The target, a ferroxidase from oysters (Ostreidae): MRSKLFSIFRLSHRLFPSKQMEHIASIRQRSCMQFNYPSAQFSTGSVLQNQLSELDYHTVAGETMESLTEKFEDIGDTLPCDPEYDAQYSSGVLTVKISDKFGTYVINKQPSNLQIWLSSPISGPFRYDFEDGAWVYKRTSRTLHQLLSDEVSKALNTPIDFTDCSYGSQESS

The starting design, a 67-residue minibinder: MSEVEQLKAEIQKIQDEVAEGLKTSPKGTRQMAIMFEYIKIFVKRSQSLDFLLRARDFLIEMREDLQ

Modelled complex:
């Protein structure tokens, strides 16, 4: 209860900050235009990926998880969900029970791989890598937020767009 | 044996290896263990071949992460 109320209160007061998205996008653009890398092409990307990616990972994944948590909490507050609907975020793990029948989404940070992992009770588990401002599943090129939009909309029989969450859609090229 | 039953048997062997890796590998994390426990629950309940194939692939990769 304390951590759930604390998360709701803290996260629901913070609208998605465009500055932080612009900052992350600027870091990616700066790696194309202005590099402090030892090499301009592949070595630079690799070295930056090890050092800057870990720092960027903490920020980007943290904001992703907080934004998803706020979205799922808002769903539970505003839609006629089943009484057992419950979203909890603790220690980098978000669990969202949609209902006893449907099951539970599990979304967690995986810092060792710089990934976010999802287990869907419908479609199974996925590993997402951060690419171009969103979390992408390499085998289909679909994003975490696209999958959630499709599945949760069907589960609740209501159109729900997760791509408006922090890092919820890829930058256009 | 059905294709689902065969795949679940294959997954069980991989799960045993992942469980051992989570206990013994310094690369094992609490987040990996939590995800693993939920995947076991979902695999047990699933009759979807597509779901089970994805779970198998995920668990194979988790086993590799632990090596």

The site is a face of the target's β-sheet, including Val93, Val106, Trp117 and Pro125, together with the loop from Ser120 to Gly124 and a basic patch formed by Arg127 and Arg139. The binder's helix 2 lies across the sheet, presenting Met35, Tyr38 and Phe42. Its helix 3 sets Phe51 and Arg54 by the loop, Phe58 against the strands, and Asp57, Glu61 and Asp65 opposite the target's arginines.

All structures and effects on binding here are computed predictions, not measurements. Each trial starts from the best design so far, called the parent.

Trial 1 combines M35P and I39V, and predicted binding is about unchanged. Pro35 keeps methionine's contact with the target's Trp117 but trades Val106, Leu118 and Ser119 for Asn108. Val39 rests on the target's Pro125, as isoleucine did. Proline usually strains a helix, and the contacts do not explain why it is tolerated here. The parent stays.

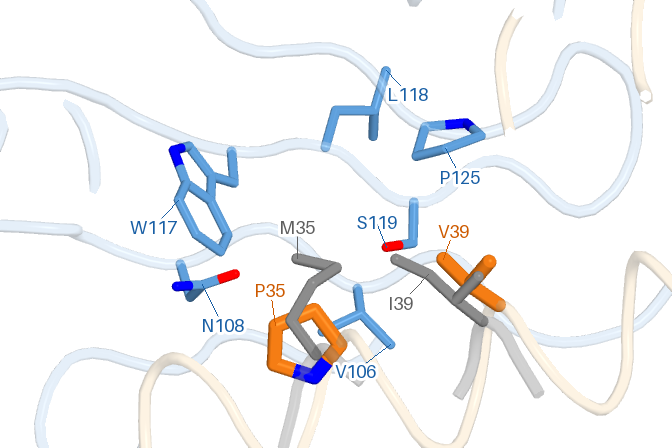
M35P and I39V, with old side chains in gray, new ones in orange, and target residues including Val106, Trp117 and Pro125 in blue. In every panel, a dashed line is a polar contact in that particular model; the text follows the consensus of the predictions, so the two can differ.

Trial 2, F58Y, is expected to reduce affinity sharply and is dropped. Either ring lies against the target's Trp117, Pro125, Phe126 and Arg127. Since the only chemical difference is a hydroxyl, this pocket may have no room for it, or no partner to repay the cost of burying it.

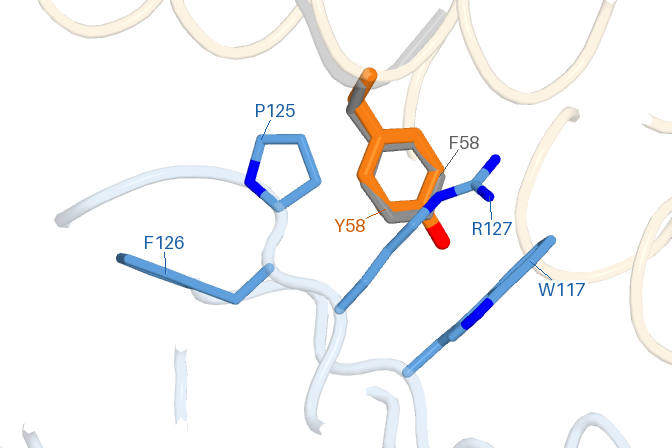
F58Y among the target's Trp117, Pro125, Phe126 and Arg127.

In trial 3, M35Q with F58L makes the design far less likely to bind, by the model. Gln35 forms hydrogen bonds to the target's Asn108 and Ser119 but leaves Trp117 and Leu118, while Leu58 no longer reaches Pro125 or Phe126. Both changes thin the central nonpolar packing, so either could be responsible. Neither is kept.

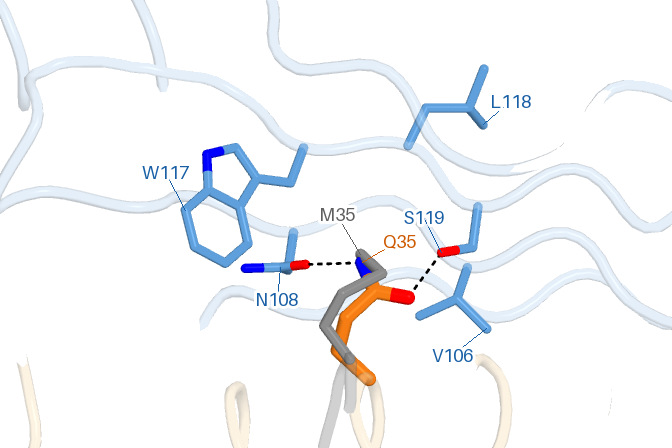
M35Q beside the target's Val106, Asn108, Trp117 and Ser119.

Trial 4 tests R54W, and expected affinity falls steeply. Arg54 donates a hydrogen bond to the backbone of the target's Ser123 and lies along Pro125 and Phe126. Tryptophan keeps only Phe126 and turns toward Tyr137 and Arg139, where the binder's Asp57 loses its packing. The rigid indole is probably too bulky for this spot, and the parent is retained.

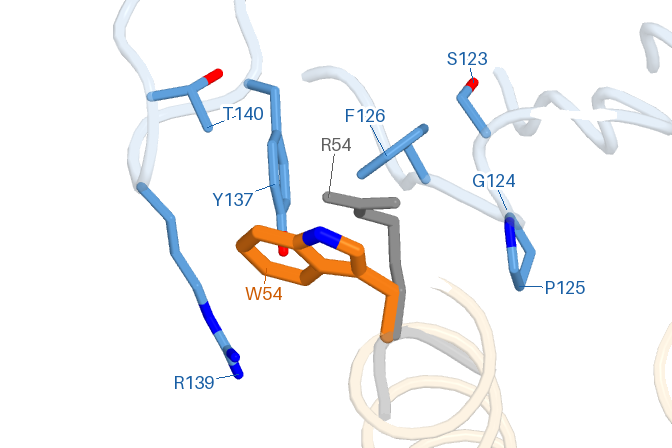
R54W with the target's Ser123, Pro125, Phe126, Tyr137 and Arg139.

Trial 5 pairs M32L with R54D, and the model finds binding much less likely. Leu32 loses methionine's hold on the target's Trp117. Asp54 abandons the target's Ser123, Pro125 and Phe126 for salt bridges with Arg127 and Arg139 and a hydrogen bond to Tyr137. The binder shifts, and its Gln31 loses its hydrogen bonds. The new charge pairs may come at the price of a poorer overall fit, though the changes cannot be separated. Both are discarded.

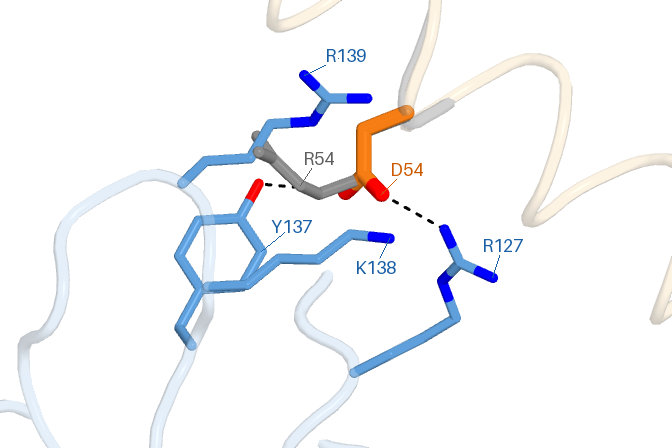
R54D near the target's Arg127, Tyr137 and Arg139, with the old binder laid onto the new pose.

Trial 6, M32Y, leaves expected affinity about where it was. Tyr32 still touches the target's Trp117, adds Gln110 and forms a hydrogen bond to Asn113. Meanwhile, the binder's Asp65 loses its own bond to Asn113, and Met35 comes away from the target's Val106. Gains and losses may cancel, and Met32 stays.

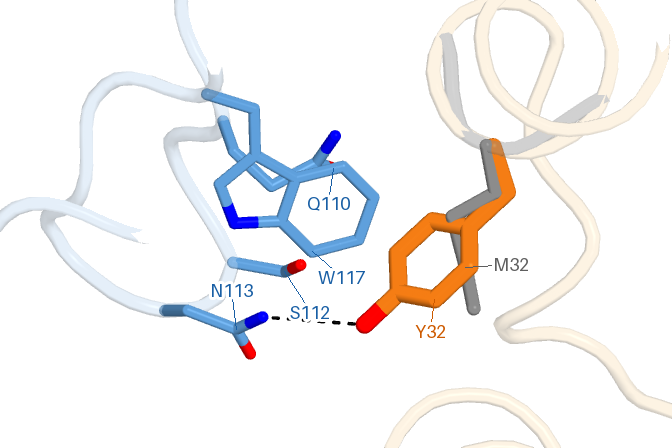
M32Y by the target's Gln110, Asn113 and Trp117, with the old binder laid onto the new pose.

Trial 7 brings I39L and D65A, which together are expected to reduce affinity greatly. Leu39 keeps the contact with the target's Pro125, but Ala65 cannot replace aspartate's salt bridge to Arg127 or hydrogen bond to Asn113. The missing carboxylate is the more visible loss, although leucine's different shape may also matter. The parent stands.

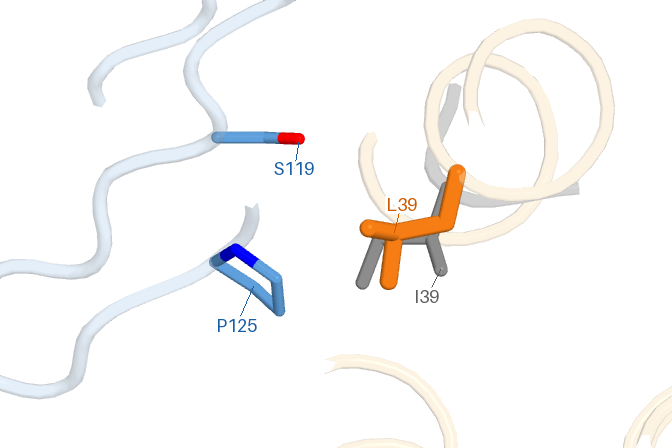
I39L next to the target's Ser119 and Pro125.

With T29N and D65S, trial 8 is less likely to bind, by the model, and is set aside. Binder position 29, in a loop, only grazes the target's Gln110 with either residue. Ser65, polar but short and uncharged, holds neither Asn113 nor Arg127 on the target. This again suggests a role for the carboxylate without isolating it.

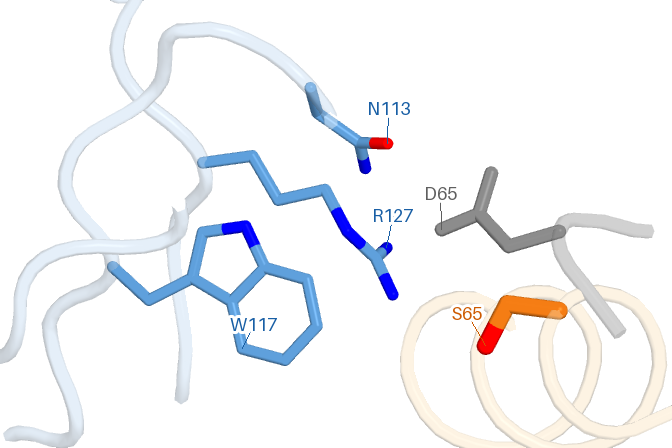
D65S with the target's Asn113, Trp117 and Arg127.

Trial 9, M35I, is expected to enhance affinity. Isoleucine covers the same target residues as methionine: Val106, Trp117, Leu118 and Ser119. Elsewhere, the binder's Gln31 and Phe42 lose contacts with the target's Asn108 and Ser120, respectively, so added contacts do not explain the gain. A stiffer, branched side chain may fill this patch while giving up less freedom of motion. This design becomes the parent.

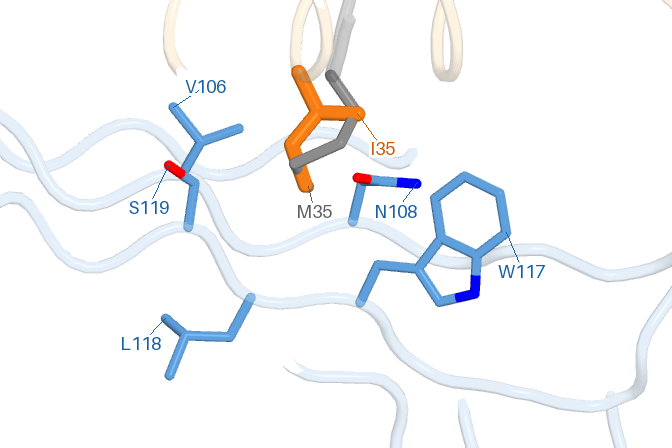
M35I against the target's Val106, Trp117, Leu118 and Ser119.

Trial 10 introduces F42Y and R54Q, and by the model the design is more likely to bind. Tyr42 keeps the ring's current contacts with the target's Gly103 and Pro121 and adds a hydrogen bond to the Thr104 backbone. Gln54 lies along the target's Gly124 to Phe126, exchanging arginine's bond to Ser123 for bonds to Tyr137 and the Pro125 backbone. The binder's Glu61 also regains a salt bridge with the target's Arg139. Either change could supply the benefit, and both enter the parent.

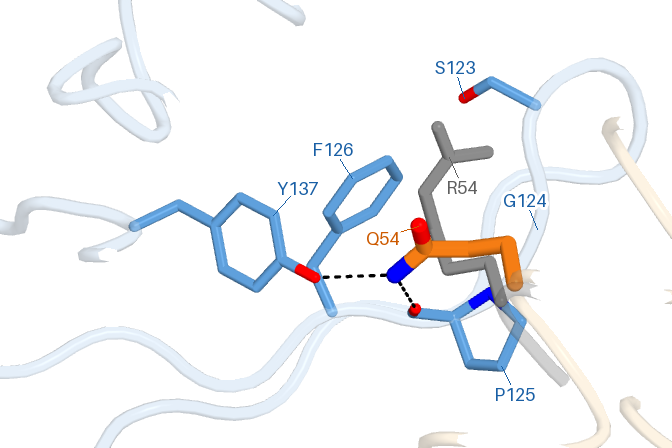
R54Q alongside the target's Ser123 to Phe126 and Tyr137.

In trial 11, Q54V makes no clear difference to predicted binding. Valine preserves the packing on the target's Gly124, Pro125 and Phe126 without glutamine's hydrogen bonds, which suggests that those bonds contribute little on balance. The parent keeps Gln54.

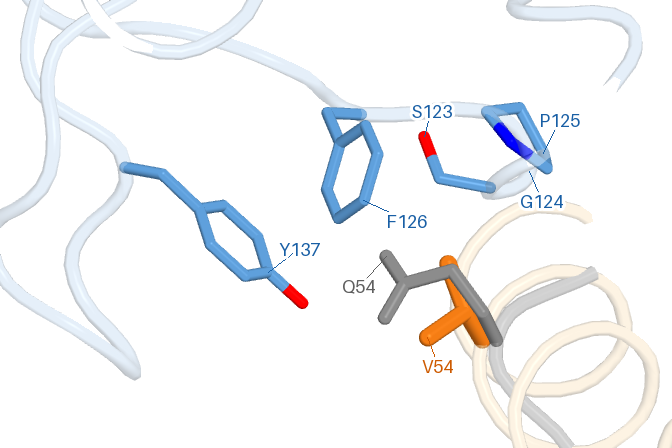
Q54V with the target's Gly124, Pro125, Phe126 and Tyr137.

Trial 12, Y38M plus F51M, lowers expected affinity and is not kept. Met38 still meets the target's Thr104 and Val106, but Met51 holds only Ser123, where phenylalanine spanned Ile122 to Gly124. The binder's Tyr42 and Arg45 also lose their bonds to the target backbone at Thr104 and Lys101. Flat rings may seat the helices better than flexible chains do.

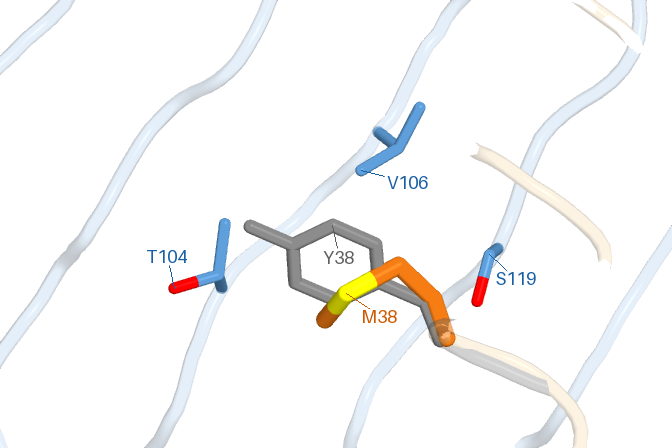
Y38M by the target's Thr104, Val106 and Ser119, with the old binder laid onto the new pose.

Trial 13 takes I39V alone, and the model rates it about as likely to bind as the parent. Both β-branched residues touch the target's Pro125, so isoleucine's extra carbon seems dispensable, in agreement with trial 1. Ile39 remains.

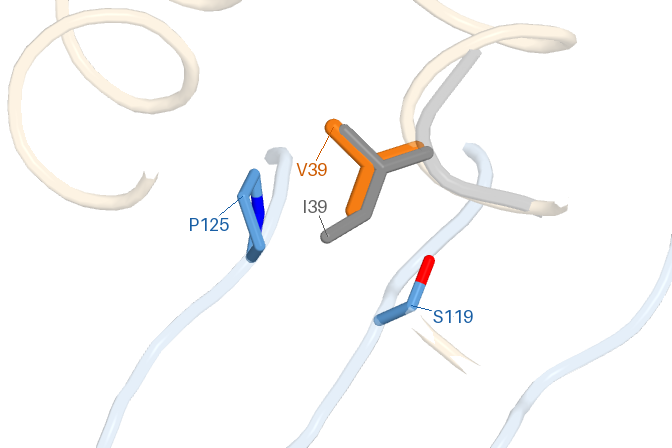
I39V beside the target's Ser119 and Pro125.

Trial 14 joins Y38M to Y42F, a pair expected to reduce affinity. Met38 keeps the target's Val106 but loses Thr104, and Phe42 has no hydroxyl to bond with the Thr104 backbone. The binder's Arg45 also lets go of the target's Lys101 and Phe102. As in trial 12, the ring at 38 and the hydrogen bond from 42 vanish together, so their shares are unknown. Both tyrosines stay.

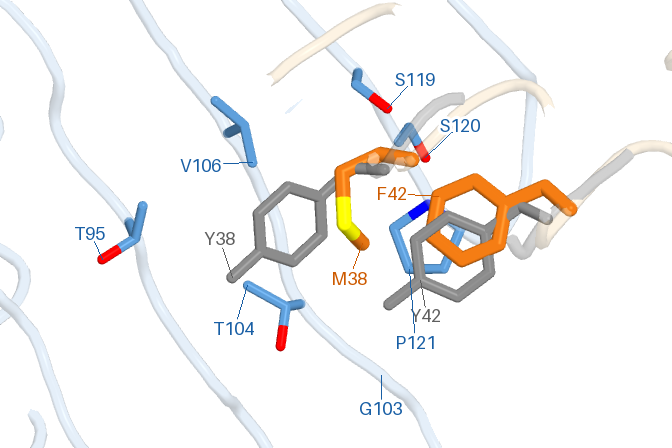
Y38M and Y42F with the target's Gly103, Thr104, Val106 and Pro121.

For trial 15, R45M and E61N, predicted affinity holds roughly level. Met45 gives up arginine's hydrogen bonds to the target backbone at Lys101, Phe102 and Pro121. Asn61 still leans on the target's Arg127 but forms no salt bridge with it or Arg139. These polar links may be worth little in competition with water. The parent is unchanged.

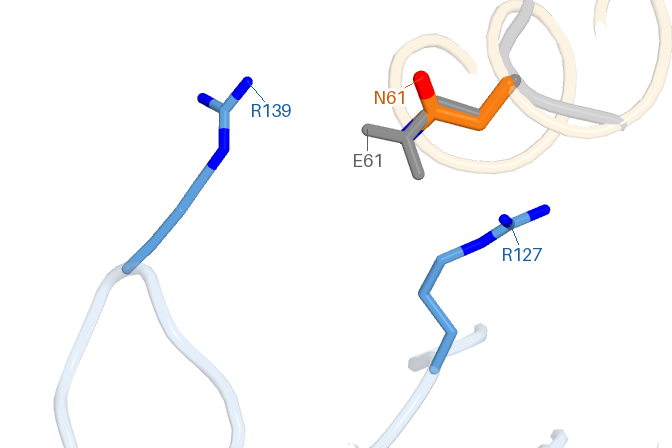
E61N opposite the target's Arg127 and Arg139.

Trial 16 makes Q54E and E61K, with little effect on the modelled likelihood of binding. Glu54 leaves the target's Gly124 and Pro125, keeps Phe126 and Tyr137, and pairs with Arg139. Lys61 loses glutamate's salt bridges but still lies against Arg127. An acid at 61 again looks optional, though the new bridge could be compensating. Neither change is adopted.

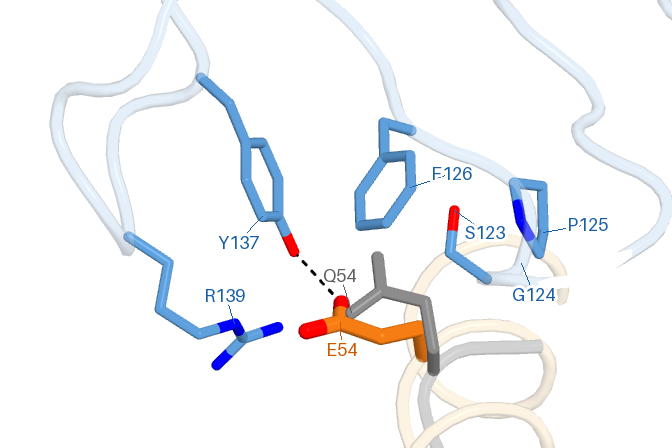
Q54E near the target's Pro125, Phe126, Tyr137 and Arg139.

Trial 17, D57Y with F58L, is far less likely to bind, by the model, and is dropped. In the parent, Asp57 pairs with the target's Arg139 and Phe58 fills the pocket by Trp117 and Pro125. The variant cannot be placed reliably on the target, so its contacts are unknown. The result fits a need for Phe58, but the change at 57 may contribute.

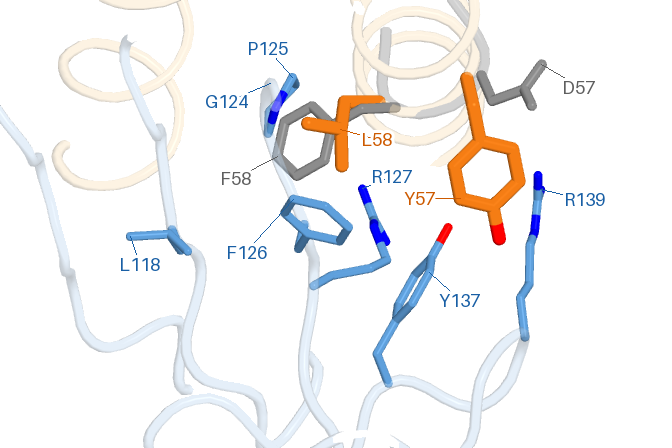
D57Y and F58L by the target's Pro125, Phe126, Arg127 and Arg139, with the variant laid onto the earlier design's pose.

In trial 18, I34M and I39Y bring a large drop in expected affinity. Met34 touches the target's Val93, as isoleucine did. Tyr39 extends beyond the target's Pro125 to Ser119 and bonds to the backbone of Ser120 and Gly124. However, the binder's Gln31 loses the target's Ser91 and Val93, and Ile35 loses Val106. The large ring may pry helix 2 from the sheet, and the pair is rejected.

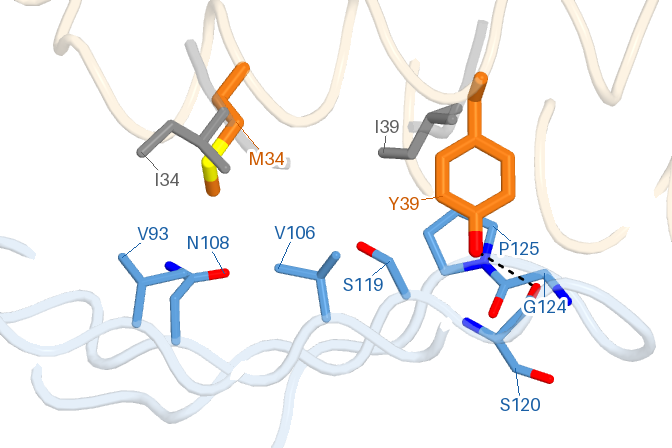
I34M and I39Y with the target's Val93, Val106, Ser120, Gly124 and Pro125.

Trial 19 combines A55I and D65F, and the model makes binding much less likely. Ile55 touches the target's Pro125 as alanine did, perhaps crowding it, since the binder's Gln54 and Arg45 lose nearby contacts. Phe65 only brushes the target's Ser112 and Asn113, without aspartate's hydrogen bond or salt bridge. Either change could do the damage, and neither is carried forward.

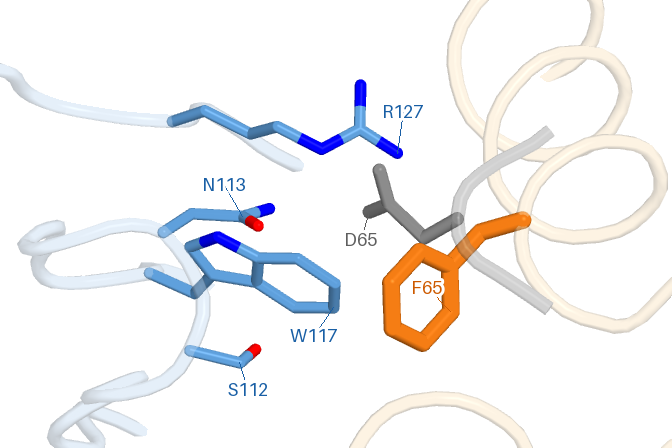
D65F near the target's Ser112, Asn113, Trp117 and Arg127.

The best design is that of trial 10, carrying M35I, F42Y and R54Q. By the model, it is far more likely to bind than the starting design.

Its sequence: MSEVEQLKAEIQKIQDEVAEGLKTSPKGTRQMAIIFEYIKIYVKRSQSLDFLLQARDFLIEMREDLQ

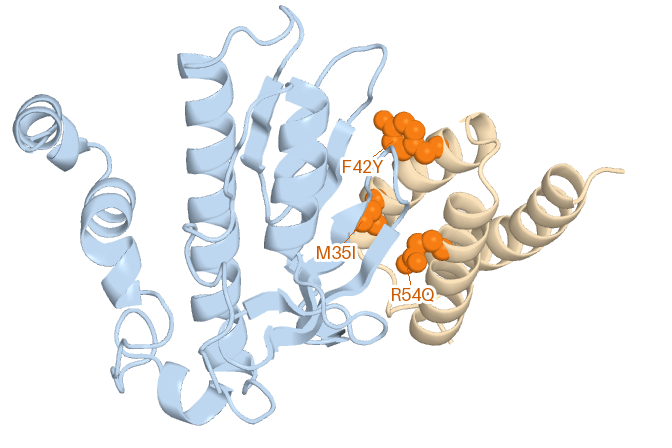
The whole final complex, with the target in pale blue, the binder in pale orange, and the changed side chains Ile35, Tyr42 and Gln54 as orange spheres.

Against this target, the predictions favor a closely fitted nonpolar center: isoleucine at binder position 35 over the target's Val106 and Trp117, and phenylalanine at 58 between Trp117 and Pro125, where even an added hydroxyl is costly. Around that center they favor aromatic rings at 38 and 51, a tyrosine at 42 that reaches the target's Thr104 backbone, and aspartate at 65 facing the target's Arg127, though these preferences rest on paired changes.

Binder position 54 suits glutamine or valine, and position 39 a compact β-branched residue. Positions 32, 45 and 61 appear more forgiving. The predictions argue against tryptophan at 54 and, less directly, against aspartate there or extra bulk at 39 and 55. Throughout, they favor keeping both helices seated on the sheet over adding hydrogen bonds or salt bridges that disturb the fit.